The starting design is an antibody Fv set against a NIPSNAP family protein from an unclassified Nocardia. All structures and binding effects described here are computed, not measured.

Target: MITCVVEYVIDPAEIDAFERFGRRWMDLVDRHGGTHHGYFLPSEGASDKAIALFSFASLSAYEQYRALFGVDPDFIEADRIRDESGCVLRYERTFMRPMLPDRDIN

Starting design: VH: EVQLQESGPGLVKPGGSLSLSCAASGFSLKNYFSSWVRQTPERGLEWVAYINTVGTTIYAPSTVKGRFTVSRDNAKNTLYLQMNSLTSEDTAVYYCAALNLALDLAVDYWGQGTLVTVSS VL: DIQMTQSPASLSASVGDRVTITCRASENIYNELAWYQQKPGKSPKLLVYNTRNLAEGVPSRFSGSGSGTDFSLTISSLQPEDFATYYCQHIYNFPQTFGSGTKLEIK

Numbering runs sequentially along each chain, and residues not marked heavy or light are the target's. The heavy loops rest on the helix carrying Leu59, Tyr62 and Glu63, while the light loops reach helical Arg82 and Asp83 and the strand around Tyr91. Between them, Arg66 and Arg93 form salt bridges with heavy Asp104 and light Glu32.

## Variant 1

With heavy Tyr32Leu + light Tyr30Leu + light Ile91Val, the binder is predicted to grip the target far worse. No reliable pose emerges. Light Tyr30, in CDR-L1, had hydrogen-bonded to Arg82 and Asp83, which leucine's side chain cannot do, but the cause is not isolated. The starting design remains the incumbent, the best so far.

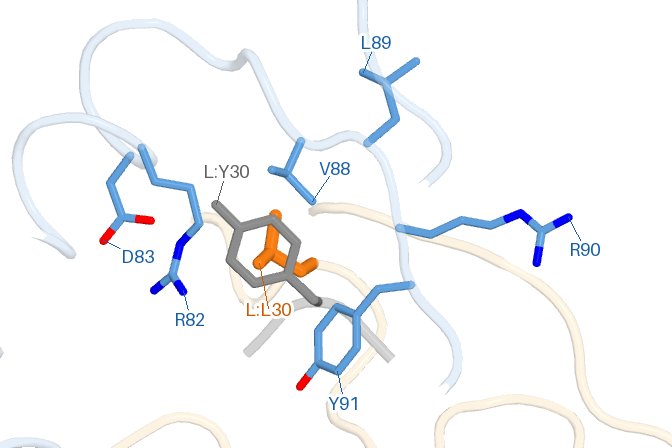
Light Tyr30Leu beside Arg82, Asp83 and Tyr91, with the old side chain gray, the new orange and target residues blue. In every panel, a dashed line is a polar contact in that particular model; the text goes by what most predictions agree on, which may be fewer bonds.

## Variant 2

After heavy Asp104Asn + light Tyr30Val + light Phe94Tyr, predicted affinity is higher. In CDR-H3, heavy Asn104 trades salt bridges for hydrogen bonds to Arg66 and Arg93, and its backbone also engages Arg66. Light Val30 gives up tyrosine's hydrogen bonds but lies against Arg82, Arg90 and Tyr91, while nearby light Asn28 takes over Asp83. In CDR-L3, the new hydroxyl of light Tyr94 reaches Glu63. Polar partners seem to be redistributed rather than abandoned. All three substitutions enter the incumbent.

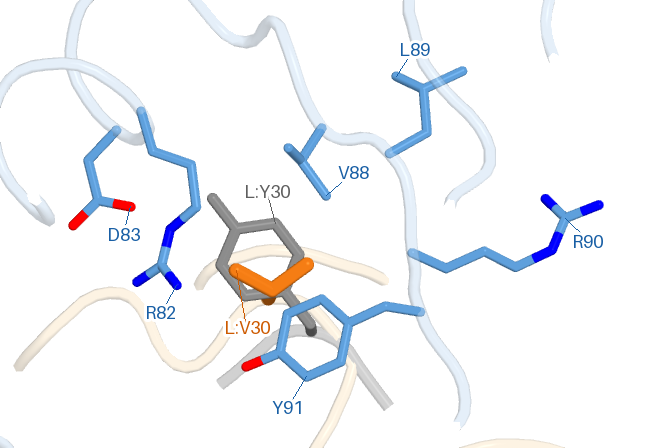
Light Tyr30Val beside Arg82, Arg90 and Tyr91.

## Variant 3

The predicted outcome of heavy Ile58Val + heavy Leu101Phe + light Tyr92His + light Asn93Ile is a large loss of binding. In CDR-H3, heavy Phe101 adds Leu59 and Glu63 to leucine's contacts with Tyr62 and Phe95, but the pose shifts. Heavy Val58 leaves Glu63, light His92 moves from Asp79 to Asp83, and light Ile93 loses asparagine's bond to the Phe69 backbone. The larger ring may displace the binder. The incumbent stays.

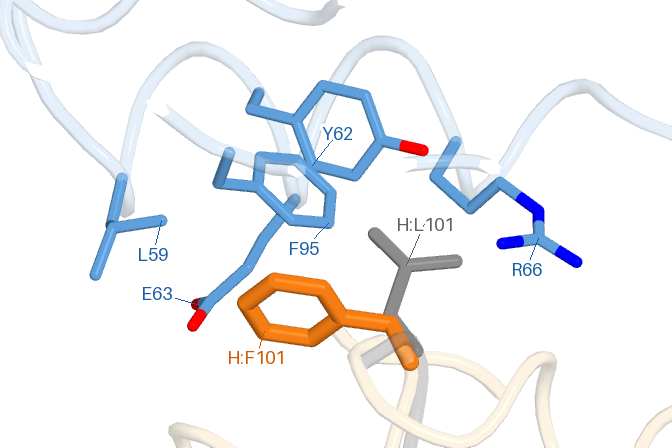
Heavy Leu101Phe near Leu59, Tyr62 and Phe95, with the old binder laid onto the new pose.

## Variant 4

With heavy Leu105Pro + light Asn28Ser + light Asn93Ala + light Tyr94Met, the binder may well bind far less avidly. Proline in CDR-H3 only grazes Arg66, against which leucine rested. The light substitutions remove hydrogen bonds to Asp83, the Phe69 backbone and Glu63, respectively. This widespread thinning plausibly explains why none is kept.

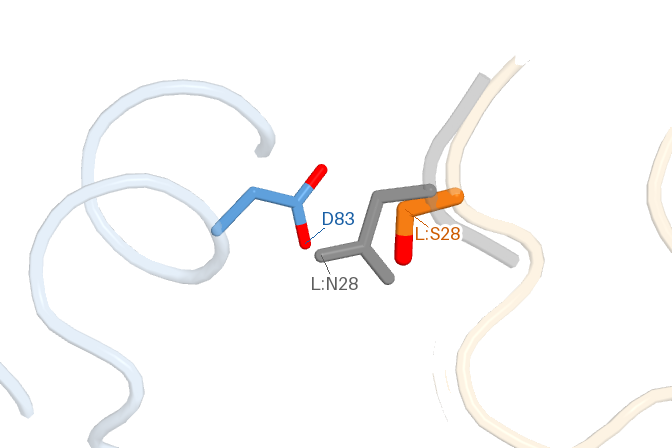
Light Asn28Ser beside Asp83.

## Variant 5

The binder receives heavy Phe33Pro + heavy Asn52Met + heavy Leu105Tyr + light Tyr92Trp. The computed outcome for binding is an improvement. Heavy Pro33 in CDR-H1 keeps contact with Glu63. In CDR-H2, heavy Met52 lies along Glu63 and Gln64, where asparagine hardly reached the helix, and heavy Thr53 now hydrogen-bonds to Glu63. Heavy Tyr105 covers Tyr62 as well as Arg66.

Light Trp92 settles against Gly70, giving up a bond to Asp79, and light Tyr94 releases Glu63. Closer packing along the helix probably outweighs these losses. All four substitutions join the incumbent.

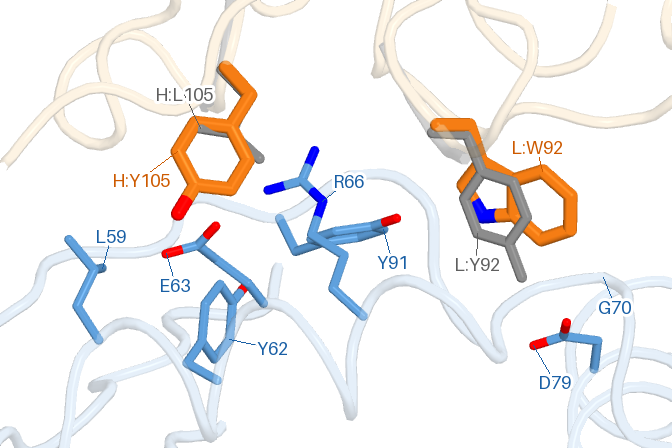
Light Tyr92Trp and heavy Leu105Tyr among Tyr62, Arg66, Gly70 and Asp79.

## Variant 6

With heavy Pro33Gly + heavy Met52Asn + heavy Thr53Arg + heavy Val54Ala, the modelled grip is far worse. The binder finds no dependable placement. The replaced residues covered Ser60, Glu63 and Gln64. Arginine could in principle pair with Glu63, but that apparently cannot offset smaller neighbors and the loss of threonine's hydroxyl. The incumbent stays.

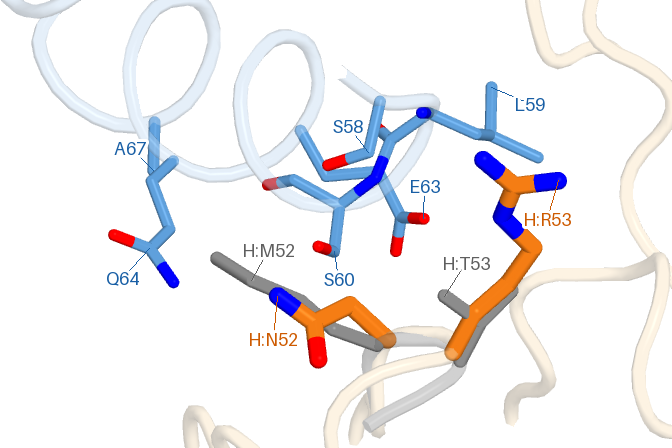
Heavy Thr53Arg and Met52Asn near Ser60, Glu63 and Gln64, with the variant laid onto the earlier pose.

## Variant 7

After heavy Tyr105Pro + light Val30Ile + light Asn31Tyr, predicted affinity is much lower. Proline again scarcely reaches Arg66, and contact with Tyr62 disappears. In CDR-L1, light Ile30 keeps Arg82 but loses Tyr91, while light Tyr31 bonds to the backbone of Leu89 instead of Tyr91. As in variant 4, heavy Asn104 loses a bond to Arg66, suggesting that proline also disturbs its neighbor. Nothing is retained.

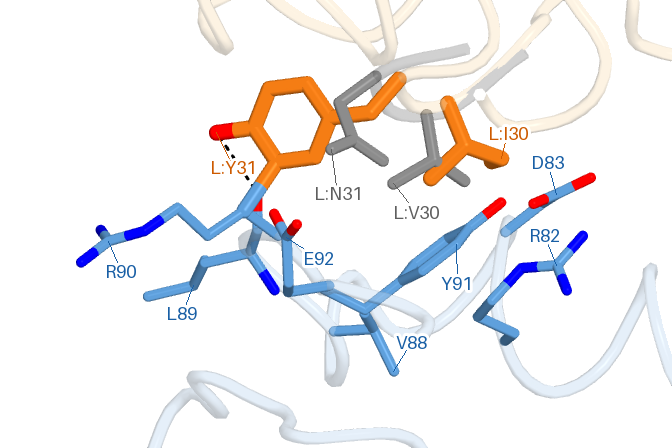
Light Asn31Tyr and Val30Ile beside Arg82, Leu89, Arg90 and Tyr91.

## Variant 8

The computed outcome of heavy Thr53Leu + heavy Asn104Asp + heavy Tyr105Phe is a loss of binding. Heavy Asp104 restores the salt bridges but lacks the backbone bond to Arg66. Heavy Leu53 turns to Leu59 and Ser60, holding Glu63 only through its backbone, while heavy Phe105 packs much as tyrosine did. Charge pairing thus guarantees no gain, perhaps because burying a carboxylate is costly, though threonine's missing hydroxyl could equally be responsible. The incumbent stays.

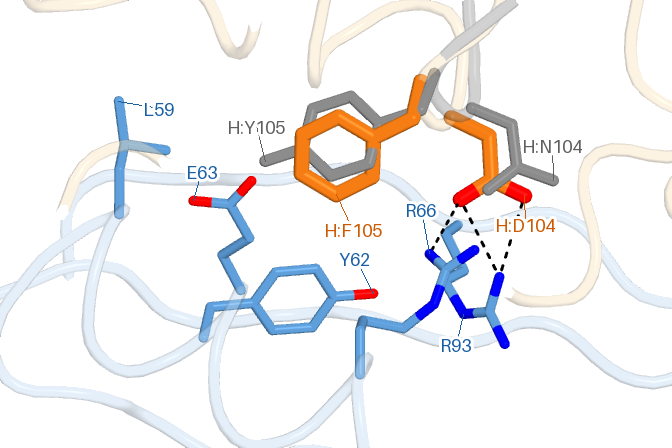
Heavy Tyr105Phe and Asn104Asp near Tyr62, Arg66 and Arg93.

## Variant 9

With heavy Tyr50Lys + heavy Leu101Ala + light Asn93Asp, the binder is expected to bind far less avidly. Its placement becomes uncertain. Alanine is probably too short to span Tyr62 and Phe95. Charges also arrive at heavy 50 in CDR-H2, previously just brushing Glu63, and at light 93, which bonded to the Phe69 backbone. None is kept.

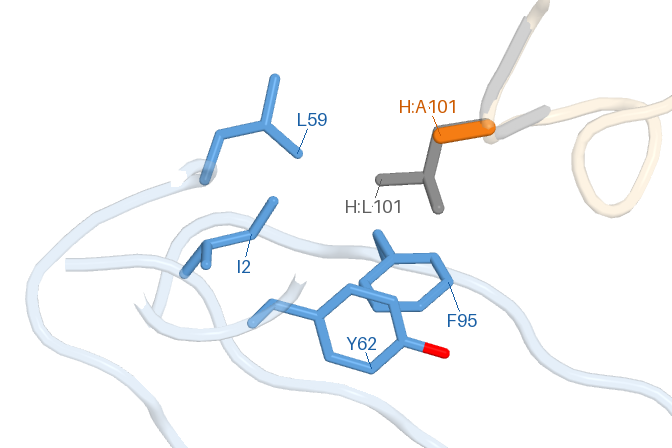
Heavy Leu101Ala near Tyr62 and Phe95, with the variant laid onto the earlier pose.

## Variant 10

The substitutions are heavy Tyr50His + heavy Asn104Tyr + light Asn31Tyr. The predicted outcome for binding is a steep decline. No convincing pose is found. Both asparagines made hydrogen bonds, heavy 104 to Arg66 and Arg93 and light 31 to the Tyr91 backbone, and bulky rings may not fit those sites. The incumbent stays.

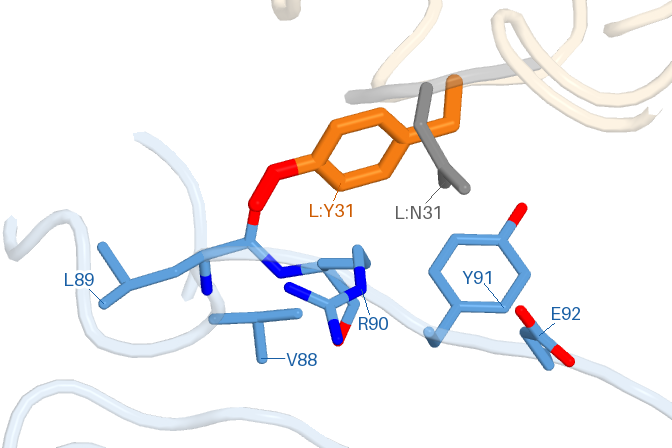
Light Asn31Tyr beside Arg90, Tyr91 and Glu92.

## Variant 11

With heavy Pro33Glu + heavy Met52Asn + light Asn53Lys, the predicted grip is far worse. The pose is unresolved. Glutamate at heavy 33 would face the like charge of Glu63, while asparagine gives up methionine's reach. Light Asn53 in CDR-L2 had bonded to Glu92, and offering that acid a lysine does not rescue the set. It is discarded.

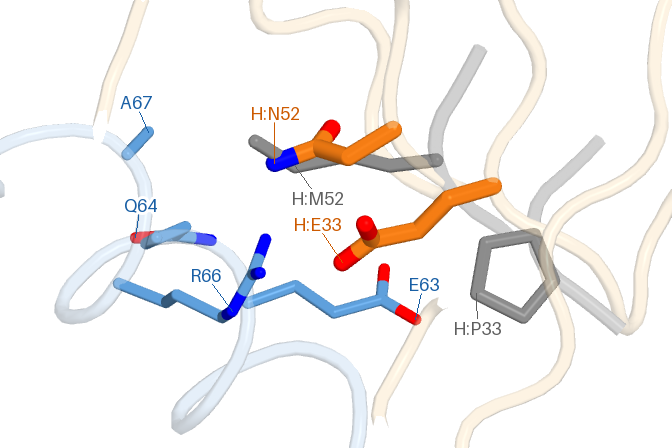
Heavy Met52Asn and Pro33Glu near Glu63 and Gln64.

## Variant 12

After heavy Tyr50Leu + heavy Ile58Val + light Tyr94Lys, computed affinity is much lower. The two CDR-H2 positions lose their faint contacts, and light Lys94 bonds to the Ala67 backbone instead of packing against that residue. Heavy Pro33 leaves Glu63 and heavy Met52 leaves Gln64, so the replaced side chains may have braced these neighbors. The incumbent stays.

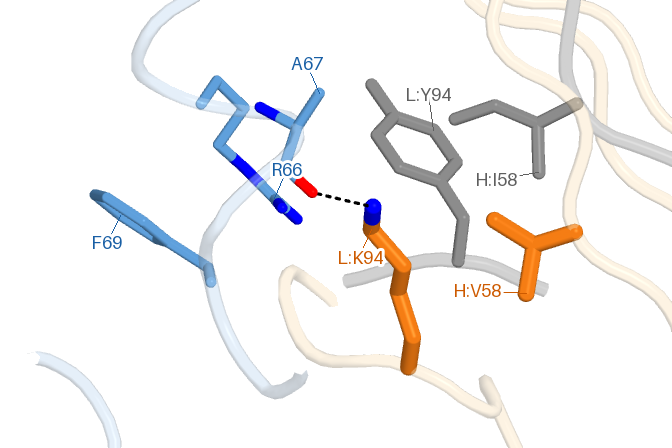
Light Tyr94Lys and heavy Ile58Val near Arg66, Ala67 and Phe69.

## Variant 13

The modelled outcome of heavy Leu101Arg + light Asn28Glu + light Asn50Ser is a large loss of binding. No trustworthy complex forms. Arginine would bring charge to the aromatic Tyr62 and Phe95, and glutamate may repel Asp83, formerly asparagine's partner. Light Asn50 in CDR-L2 had bonded to Glu92, which serine may not reach. None is adopted.

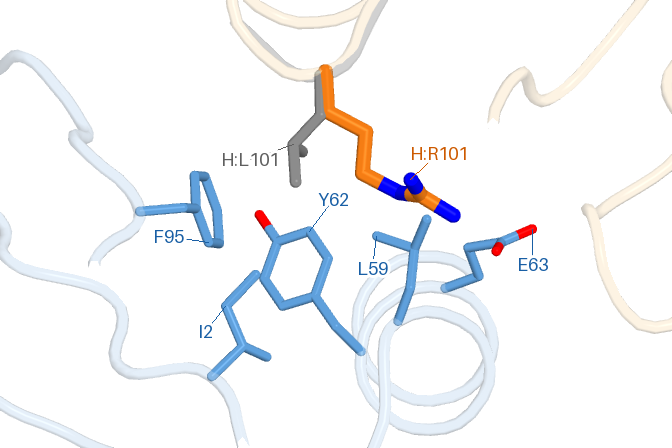
Heavy Leu101Arg near Tyr62 and Phe95, with the variant laid onto the earlier pose.

## Variant 14

With heavy Met52Arg + light Asn28Val + light Asn31Arg + light Ile91Met, the binder is predicted to bind far less avidly. It adopts no clear pose. Heavy Arg52 replaces nonpolar packing on Glu63 and Gln64, valine's side chain cannot hydrogen-bond to Asp83, and light Arg31 would sit beside the positive Arg90. Light 91 held Arg66 through its backbone, so methionine's effect is unclear. The incumbent stays.

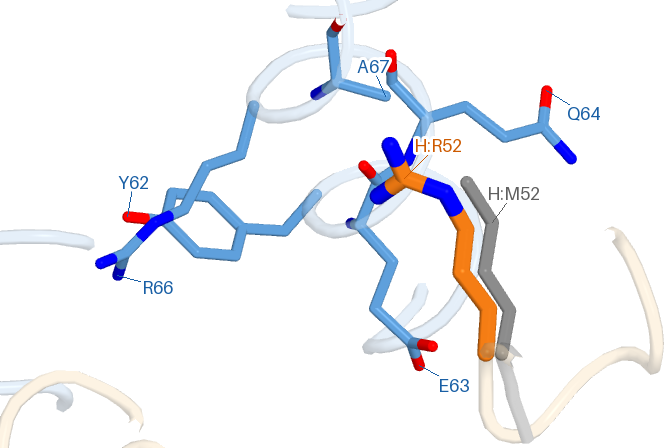
Heavy Met52Arg near Glu63 and Gln64, with the variant laid onto the earlier pose.

## Variant 15

The changes are heavy Asn31Glu + heavy Tyr50Ser + heavy Leu101Thr + light Val30Ala. The computed outcome for binding is a sharp decline. The placement is unreliable. Heavy 31 and 50 had only glancing contacts, but shortening heavy 101 and light 30 likely weakens packing on Tyr62 and Phe95 and on Arg82 and Tyr91. Nothing is carried forward.

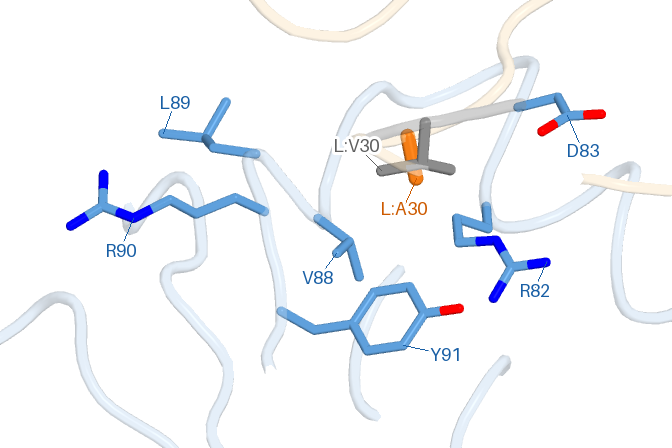
Light Val30Ala beside Arg82 and Tyr91.

## What the target asks of a binder

Variant 5, which includes the substitutions of variant 2, is best overall and is predicted to bind far better than the start.

Final design: VH: EVQLQESGPGLVKPGGSLSLSCAASGFSLKNYPSSWVRQTPERGLEWVAYIMTVGTTIYAPSTVKGRFTVSRDNAKNTLYLQMNSLTSEDTAVYYCAALNLALNYAVDYWGQGTLVTVSS VL: DIQMTQSPASLSASVGDRVTITCRASENIVNELAWYQQKPGKSPKLLVYNTRNLAEGVPSRFSGSGSGTDFSLTISSLQPEDFATYYCQHIWNYPQTFGSGTKLEIK

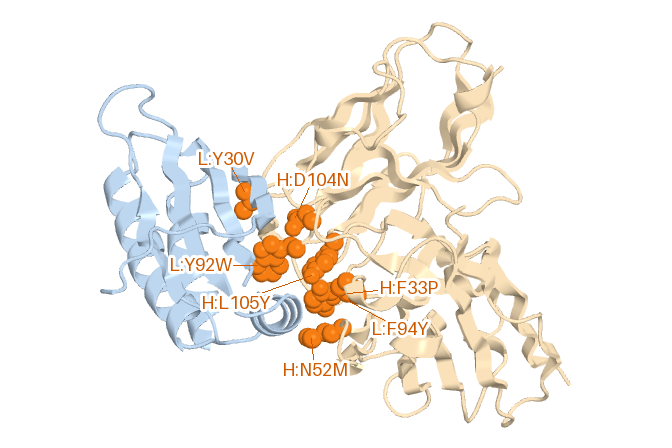
The final complex, with the target pale blue, the binder pale orange and side chains that differ from the start as orange spheres.

Because substitutions always came in groups, each single preference is an inference. At the center, the predictions favor neutral heavy Asn104 alongside acidic light Glu32 against Arg66 and Arg93, with an aromatic heavy 105 covering Tyr62 and Arg66. Tyr62 and Phe95 suit the medium-sized, nonpolar heavy Leu101. Around Glu63, the favored combination is packing from heavy Pro33 and Met52 with hydrogen bonds from heavy Thr53.

On the light side, the predictions favor compact Val30 and small amides at 28, 31, 50, 53 and 93, which bond to Asp83, Glu92 and exposed backbone. Aromatic light 92 and 94 rest on Gly70 and Ala67.

They disfavor proline at heavy 105, changing the size or polarity of heavy 101, replacing heavy Tyr50 despite its scant contact, enlarging light 31, and placing acids beside Glu63 or Asp83. No variant that adds a lysine or arginine is predicted to bind better, even where an acidic partner lies nearby.